# Mutations in a minibinder against a tRNA-uridine aminocarboxypropyltransferase

Target, a tRNA-uridine aminocarboxypropyltransferase from Gammaproteobacteria: MPDNTSSSSMNTTDQSRDNTKRRVCQHCLKPEKACICRFFTDIDNEMPVVILQHPTEVKQSKASVPLLSGSLKHSTVIVGENFDQSAQFNDILQTYGDKVRLLYPGESATIIDENYRKHLDGEDLTEYCLVLLDGTWKKVYRMFMLSTCLRELSMVALPQGFVSQYQIRKTRKDNAFSTLEACGYALSLLEGSSEKYQPLLASFADFNQFHQRFVPTHK

Starting minibinder, 67 residues: NKEEMEEELEYFLNLYRFGNAEKAREIFKEMSEEDKKEFEEVFRELIKELKPSESFYDRFMSILEKR

In silico complex, binder last:
């Protein structure tokens, strides 16, 4: 009588063929010609960052989140749309309590200006958590409205006009406003350390130029 | 066309979201009256779809029209 069992669970044999030598970067796991590790800036951010990413953004080849999360020492990416039942996000909310700050310009948002930064003087910023939303405006709005836990957070917003001095002169009109840039500017203001985050923003400019070589220009 | 204006609205909302309302105002000021009407129609459709707070439309339009 033939053995009735265990080898049928071994569909993993097909997966061993996938271990053949493809030319991929061992660190970022992208094809070697599209490797982005050279753009990582290894920044020891004081305030931990959590990036809540819309599912439709995960496979975007030019997405800034992989560069951002690979460059910040203290970051977490959570994919979803409704975060009320995310065990991972709920653990973060438990950890940081009332020191979670959502970067979102809601009606009650506090502007991250010099007065706000001065109120952080003497605080241990490692006890805070900056939360970002990644997606188009409409998708981010839906994440915010679907997630009761997000609407209850203390919200902060970038000051109007600060970003335009850097982005508009240096970037194309189409989607110059990325989650990475928002994060870099917010951390610069919150930590009072603009020089610390300049390498991140400079590397993002190089990253965008790198990706332009693989996409036809049609402007 | 409507699709292009939906993209323009998305762009304006992101300009505000990321601290660049001044650029949004500059672009809006240069739009023709015909384009402004289409923008407002598209924006009202977005409001109807997403049902944000009662004042969101008025607040954002005030930001765009601020002198």

The site spans target Trp137, Lys138 and Tyr141, the loops bearing Pro105, Glu107 and Gln160, and a patch around Phe177 and Ala182. Binder helix 1 supplies much of the interface, supported by three other helices and their loops. All target residues discussed are numbered above 100; lower numbers belong to the binder.

Every structure and binding outcome here comes from computation, not experiment. Each round mutates the reference, the best design so far, and is compared with it. Mutations carry forward only when a variant becomes the reference.

## Round 1: Y16R, P52R

Y16R with P52R scores far below the starting design. Binder Tyr16, in helix 1, rests against target Pro105 and Gln160, while loop residue Pro52 meets Tyr141. Flexible, charged arginines may replace these rings poorly, but the variant cannot be placed reliably, so its contacts are unknown.

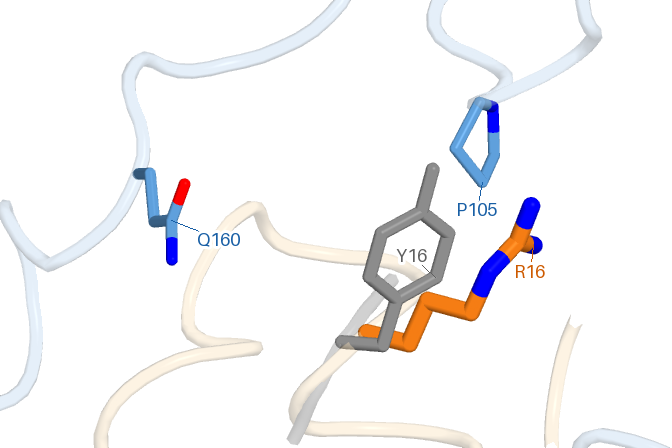
Y16R beside target Pro105 and Gln160, with the old side chain gray, the new one orange and target residues blue. Only one of the repeated predictions is pictured each time, with dashes for its possible hydrogen bonds; some don't hold up in repeat predictions, and the text doesn't count them.

## Round 2: L46I

The predicted effect of L46I is strongly negative. Both side chains lie against target Lys138 from helix 3. Elsewhere, binder Arg17 loses its packing with Trp137, and Tyr11 gains contact with Arg172. Isoleucine branches closer to the backbone and may disturb helix packing, although the local contact does not explain so large a loss.

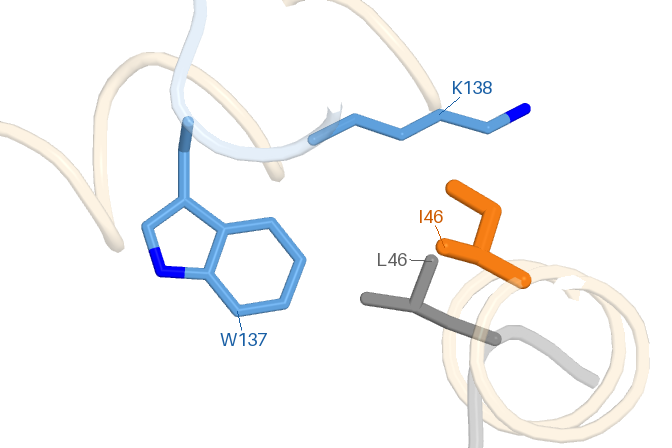
L46I with target Trp137 and Lys138.

## Round 3: F56H, R59Q

Together, F56H and R59Q are predicted to weaken binding greatly. In helix 4 of the reference, Phe56 contacts target Trp137 and Arg59 forms a salt bridge with Glu107. The variant has no dependable binding mode. A more polar ring, the lost positive charge or both could be responsible.

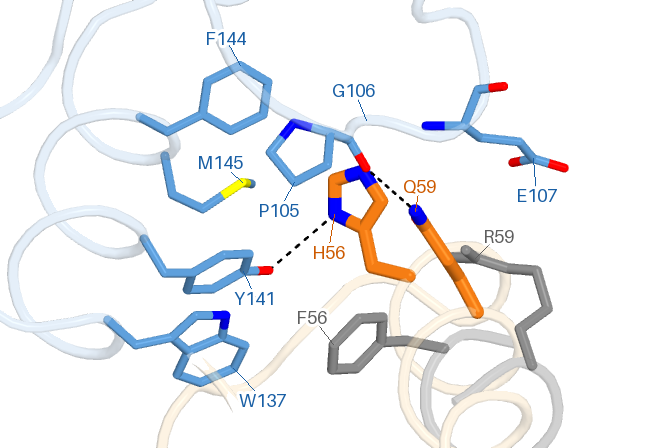
F56H and R59Q among target residues including Glu107, Trp137 and Tyr141.

## Round 4: E8L, L13F, F18Y, E22D

Combining E8L, L13F, F18Y and E22D gives a variant that scores far below the reference. Along helix 1, Leu8 reaches target Ile168, Phe13 keeps the Trp137 contact, and Tyr18 adds Leu158 to Phe177 and Ala182; position 22 stays marginal. However, the binder shifts, separating Tyr16 from target Gln160 and Arg17 from target Trp137. The added contacts apparently do not compensate for those displaced.

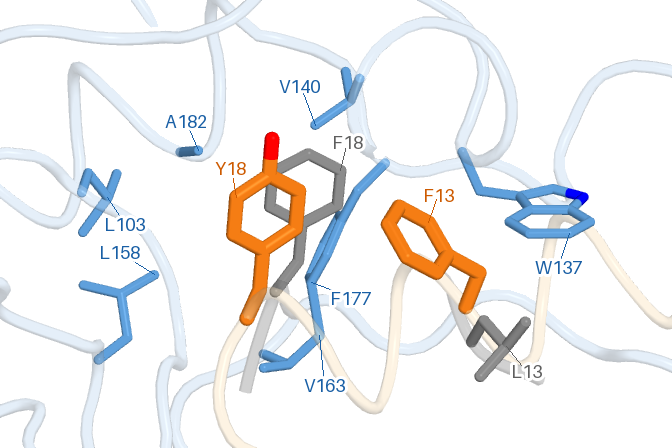
F18Y and L13F near target Trp137, Leu158, Phe177 and Ala182.

## Round 5: A21H

A21H has a negative predicted effect. At the start of helix 2, Ala21 sits against target Gln160 and hydrogen-bonds to it through the backbone. Histidine also touches and bonds to Gln160, but binder Tyr16 and Asn20 lose their backbone bonds to that residue. The larger side chain probably crowds a turn that alanine leaves intact.

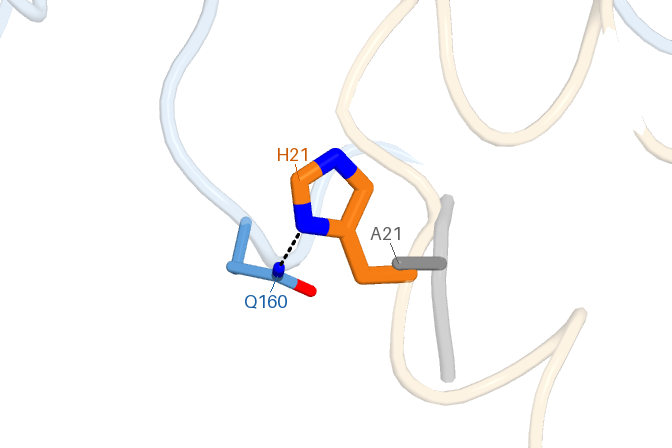
A21H next to target Gln160.

## Round 6: I27V

I27V scores below the reference. Ile27, in helix 2, has no consistent target contact, and valine only grazes Arg172. The interface offers no clear explanation; removing a methyl group may loosen the binder's own packing.

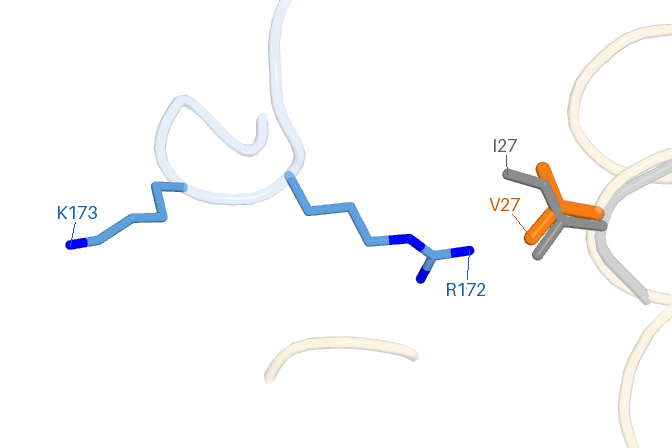
I27V with target Arg172 and Lys173.

## Round 7: E10Y, F18L, A21Q, F56W

For E10Y, F18L, A21Q and F56W together, the predicted effect is strongly negative. In the reference, Glu10 accepts hydrogen bonds from the backbone of target Trp137 and Lys138, a role tyrosine is unlikely to copy. The other mutations alter side chains facing Phe177, Gln160 and Trp137, respectively. The modelled placement is uncertain, and no single mutation can be blamed.

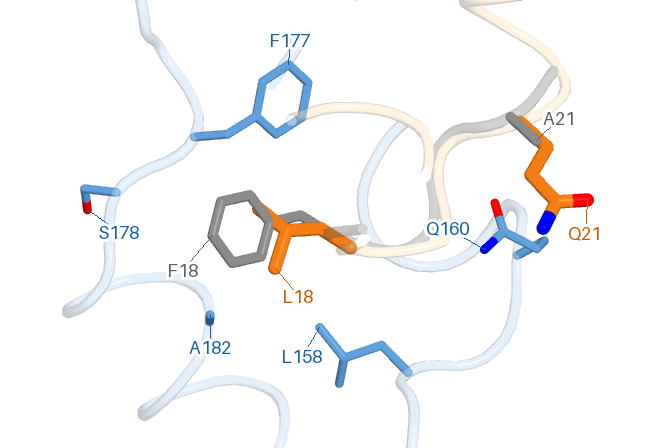
F18L and A21Q, with the variant overlaid on the earlier design's pose, near target Gln160, Phe177 and Ala182.

## Round 8: Y11F, R17M, F18Y, L50D

Y11F, R17M, F18Y and L50D are predicted to weaken binding sharply, and no well-defined complex emerges. Methionine cannot reproduce the hydrogen bonds from Arg17 to the backbone of target Leu133 and Gly135. Aspartate puts a short, charged group where Leu50 meets Lys138 and Tyr141. Either loss is plausible as a cause, though the two aromatic swaps may contribute.

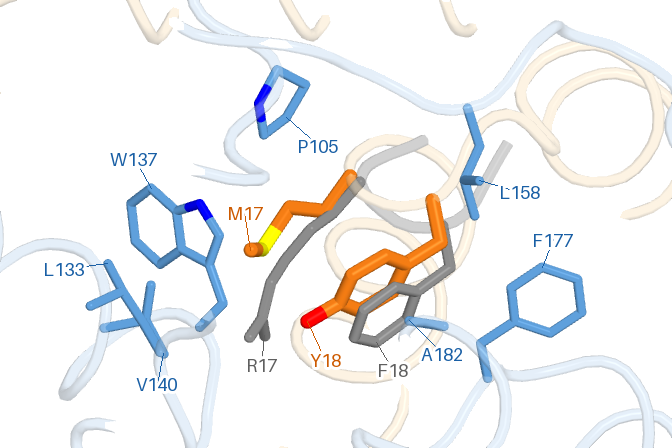
R17M and F18Y amid target Pro105, Leu133, Trp137 and Phe177.

## Round 9: Y11E, Y16F

The pair Y11E and Y16F scores far below the reference, without a trustworthy docked arrangement. In helix 1, Tyr11 originally just brushes target Lys173, whereas Tyr16 lies against Pro105 and Gln160. Keeping a ring at position 16 is not enough here, but the missing hydroxyl cannot be separated from the new charge at position 11.

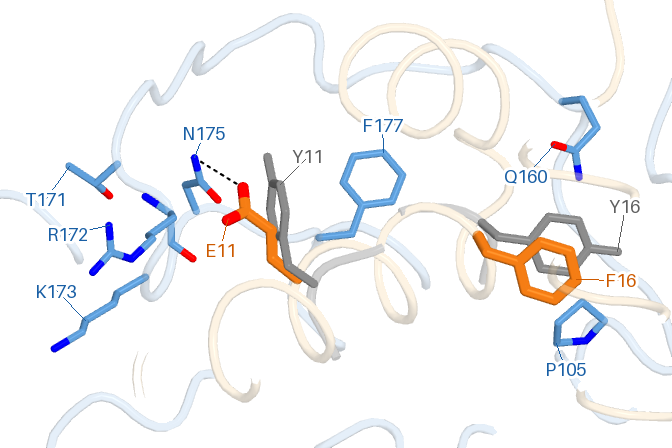
Y11E and Y16F with target Pro105, Gln160, Arg172 and Lys173.

## Round 10: E10D, Y11E, Y16K, R59K

A large negative effect is predicted for E10D, Y11E, Y16K and R59K. Positions 10 and 59 keep their charges but have less reach toward the target's Trp137 backbone and Glu107. Positions 11 and 16 trade rings for charges, a more drastic change that may cost the packing against Pro105. The binder's position is too uncertain to confirm this.

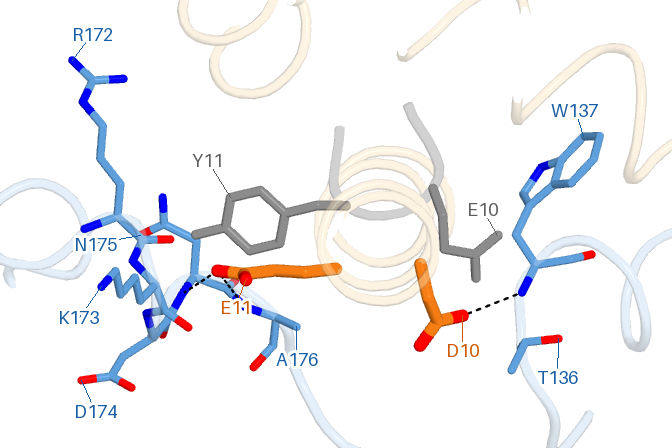
E10D and Y11E near target Thr136, Trp137, Arg172 and Lys173.

## Round 11: Y11R, L15K, L46K, F56R

With Y11R, L15K, L46K and F56R, predicted binding is much weaker, and the binder finds no convincing orientation. Tyr11 and Leu15 are peripheral in the reference, but Leu46 and Phe56 cover target Lys138 and Trp137. Four new positive charges replace largely nonpolar surface, and Lys46 may also repel target Lys138.

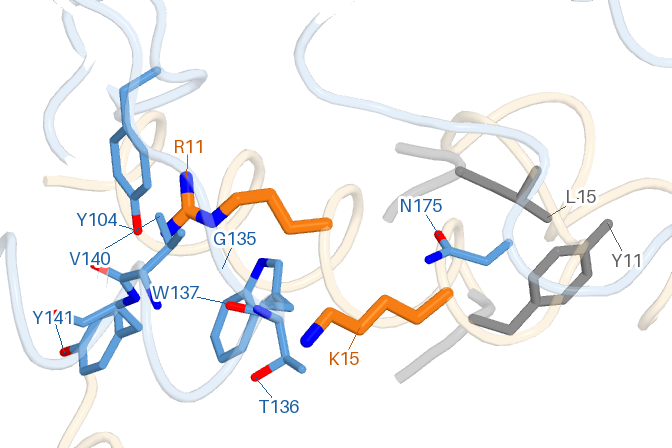
L15K and Y11R, with the variant superimposed on the earlier design's pose, alongside target Tyr104, Thr136, Trp137 and Asn175.

## Round 12: E10D, R59K

E10D with R59K scores above the reference and replaces it. Asp10 keeps the contact with target Thr136 and the bond to the Trp137 backbone, but loses Trp137 packing and the Lys138 bond. Lys59 only skims Glu107, where arginine formed a salt bridge. Elsewhere, binder Glu7 gains a salt bridge with Lys173 and Leu46 reaches Trp137, while Arg17 loses its Gly135 bond.

These mixed changes do not clearly explain the gain. Both mutations also appear in round 10, which suggests that Y11E, Y16K or both drive the loss there.

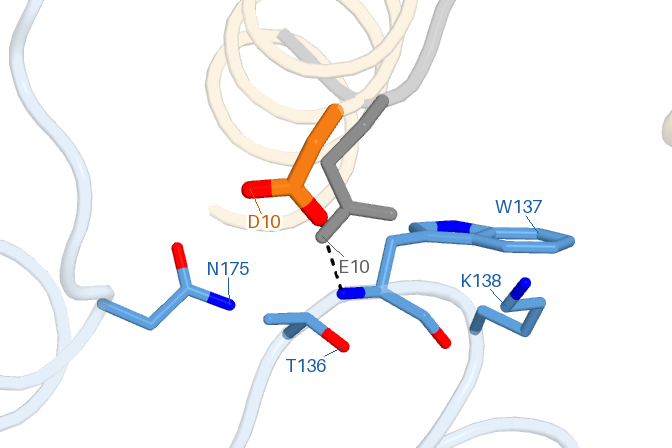
E10D beside target Thr136, Trp137, Lys138 and Asn175.

## Round 13: E7D, E8D

E7D and E8D are predicted to weaken binding relative to the new reference. Glu7, in helix 1, pairs with target Lys173, whereas Asp7 makes no lasting contact; Asp8 gains only a faint touch on Arg172. The charges are unchanged, so shorter reach or aspartate's lower helix propensity may account for the decline.

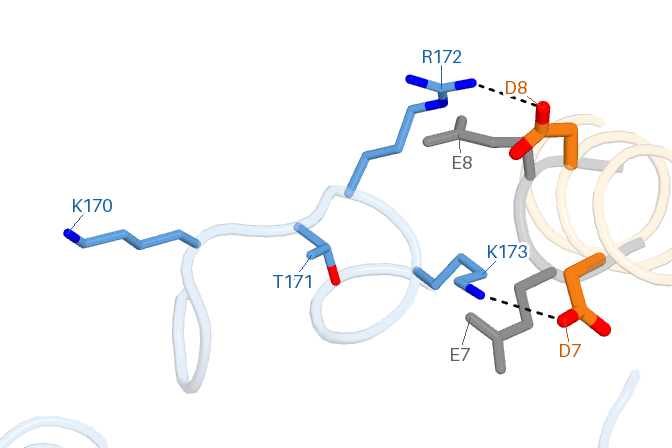
E7D and E8D with target Lys170 through Lys173.

## Round 14: Y11K, F18L, E22D, M31F

The predicted effect of Y11K, F18L, E22D and M31F is positive, and all four enter the reference. Phe18 at this stage contacts only target Ala182, while Leu18 also meets Phe177 and Ser178. The other three positions make little or no target contact.

Binder Asp10 recovers Trp137 packing and the Lys138 backbone bond, and Asn14 bonds to the Gly135 backbone, although the Glu7–Lys173 and Leu46–Trp137 contacts disappear. Leucine may fit its patch better than a flat ring, but its contribution is not isolated.

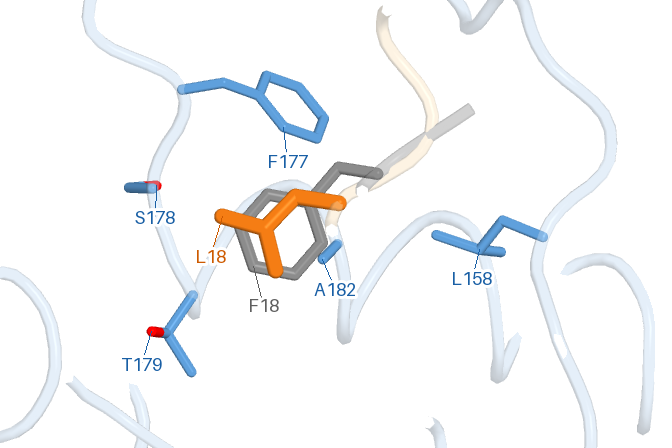
F18L among target Leu158, Phe177, Ser178, Thr179 and Ala182.

## Round 15: F12M

F12M is predicted to strengthen binding and is carried forward. Neither side chain at this helix 1 position consistently touches the target, so contacts do not explain the gain. Flexible methionine may settle more easily within the binder itself.

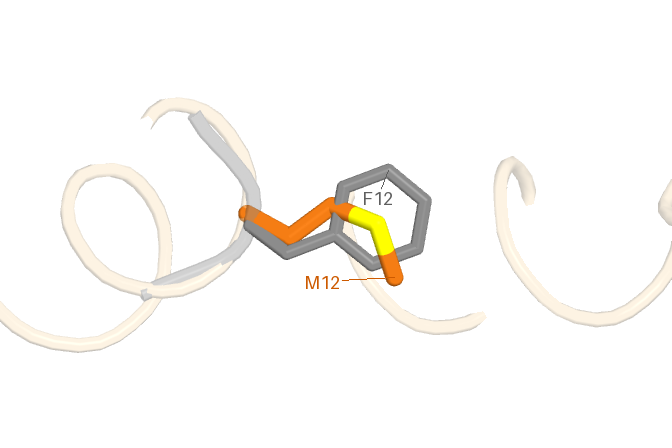
F12M, with no target residue near enough to be drawn.

## Round 16: R17K

R17K scores far below the reference. Arg17 lies among target Tyr104, Pro105, Trp137 and Val140 and bonds to the backbone of Leu133 and Gly135. Lysine retains only the Pro105 and Val140 contacts. Binder Asp10 and Asn14 also lose contact with Thr136, and Asn14 loses its Gly135 bond. Since charge is preserved, the site appears to favor arginine's flat guanidinium group with its several hydrogen-bond donors.

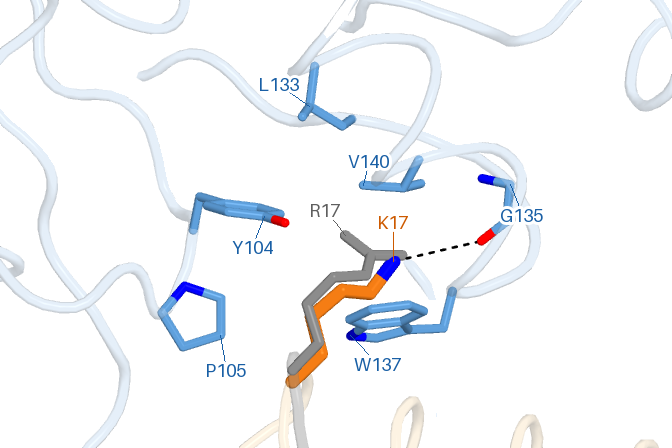
R17K with target Tyr104, Pro105, Leu133, Gly135, Trp137 and Val140.

## Round 17: L15R, L50A

L15R plus L50A has a strongly negative predicted effect. Arg15 preserves leucine's contact with target Phe177. In helix 3, Leu50 spans Trp137, Lys138 and Tyr141, whereas alanine scarcely reaches Tyr141; binder Ser53 also loses its bond to Glu107. Lost nonpolar bulk at position 50 is the likelier cause, although L15R may contribute.

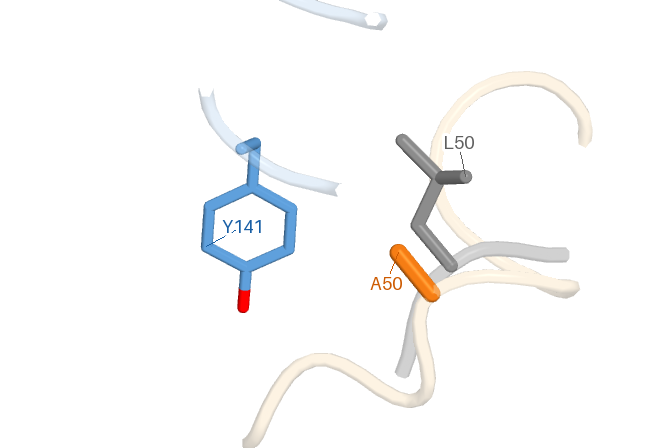
L50A near target Tyr141, with the old binder overlaid on the new pose.

## Round 18: E49K, K51D

E49K and K51D are predicted to weaken binding substantially. Reversing the charge at position 49, in helix 3, removes the salt bridge to target Lys138, while loop position 51 remains at the fringe of Tyr141. The binder also loses its Asn14–Thr136, Leu50–Lys138 and Ser53–Glu107 contacts. Repulsion between the lysines may unsettle this edge, though neither mutation is tested alone.

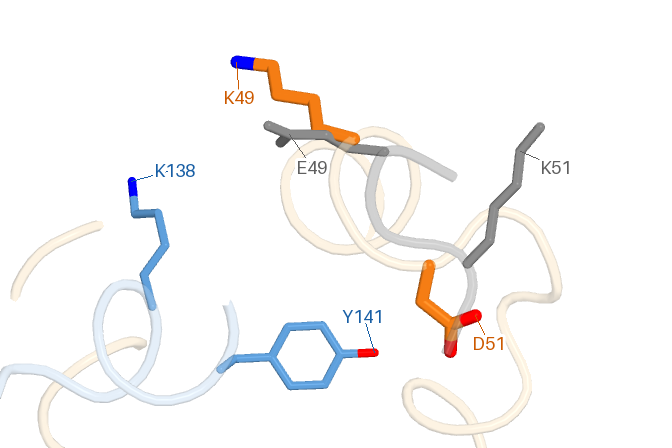
K51D and E49K beside target Lys138 and Tyr141.

## Final design and target preferences

The best design is the round 15 variant, carrying E10D, Y11K, F12M, F18L, E22D, M31F and R59K. It scores far above the start, and its interface is predicted with confidence.

Final sequence: NKEEMEEELDKMLNLYRLGNADKAREIFKEFSEEDKKEFEEVFRELIKELKPSESFYDKFMSILEKR

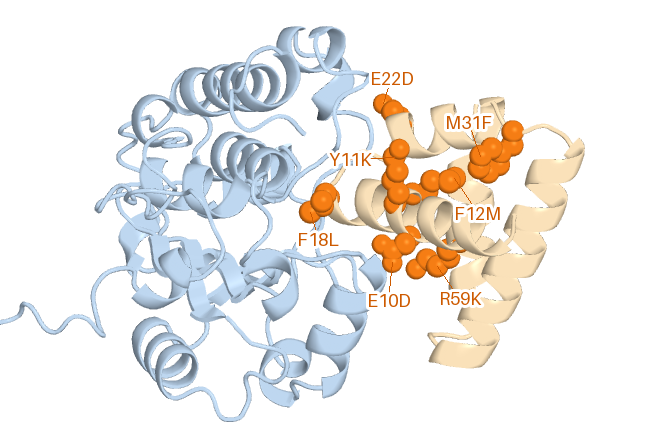
The final complex, with the target pale blue, the binder pale orange and side chains that differ from the start as orange spheres.

The predictions favor a helix 1 that hydrogen-bonds to the target backbone between Leu133 and Lys138 through Asp10, Asn14 and Arg17, with the clearest evidence for arginine. Nonpolar Leu13, Leu46, Leu50 and Phe56 cover the patch formed by target Trp137, Lys138 and Tyr141, while Leu15 and Leu18 cover Phe177, Ser178 and Ala182. The backbones of Tyr16, Asn20 and a small Ala21 hold target Gln160. Complementary charges complete the interface, pairing binder Glu49 with Lys138 and, in the final model, Lys59 with Glu107.

The predictions disfavor lysine at 17, histidine at 21, valine at 27 and isoleucine at 46, so even conservative swaps can be costly. With less certainty, because the mutations come in groups, they also argue against replacing Tyr16 or Phe56, shrinking or charging Leu50, and reversing the charge of Glu49.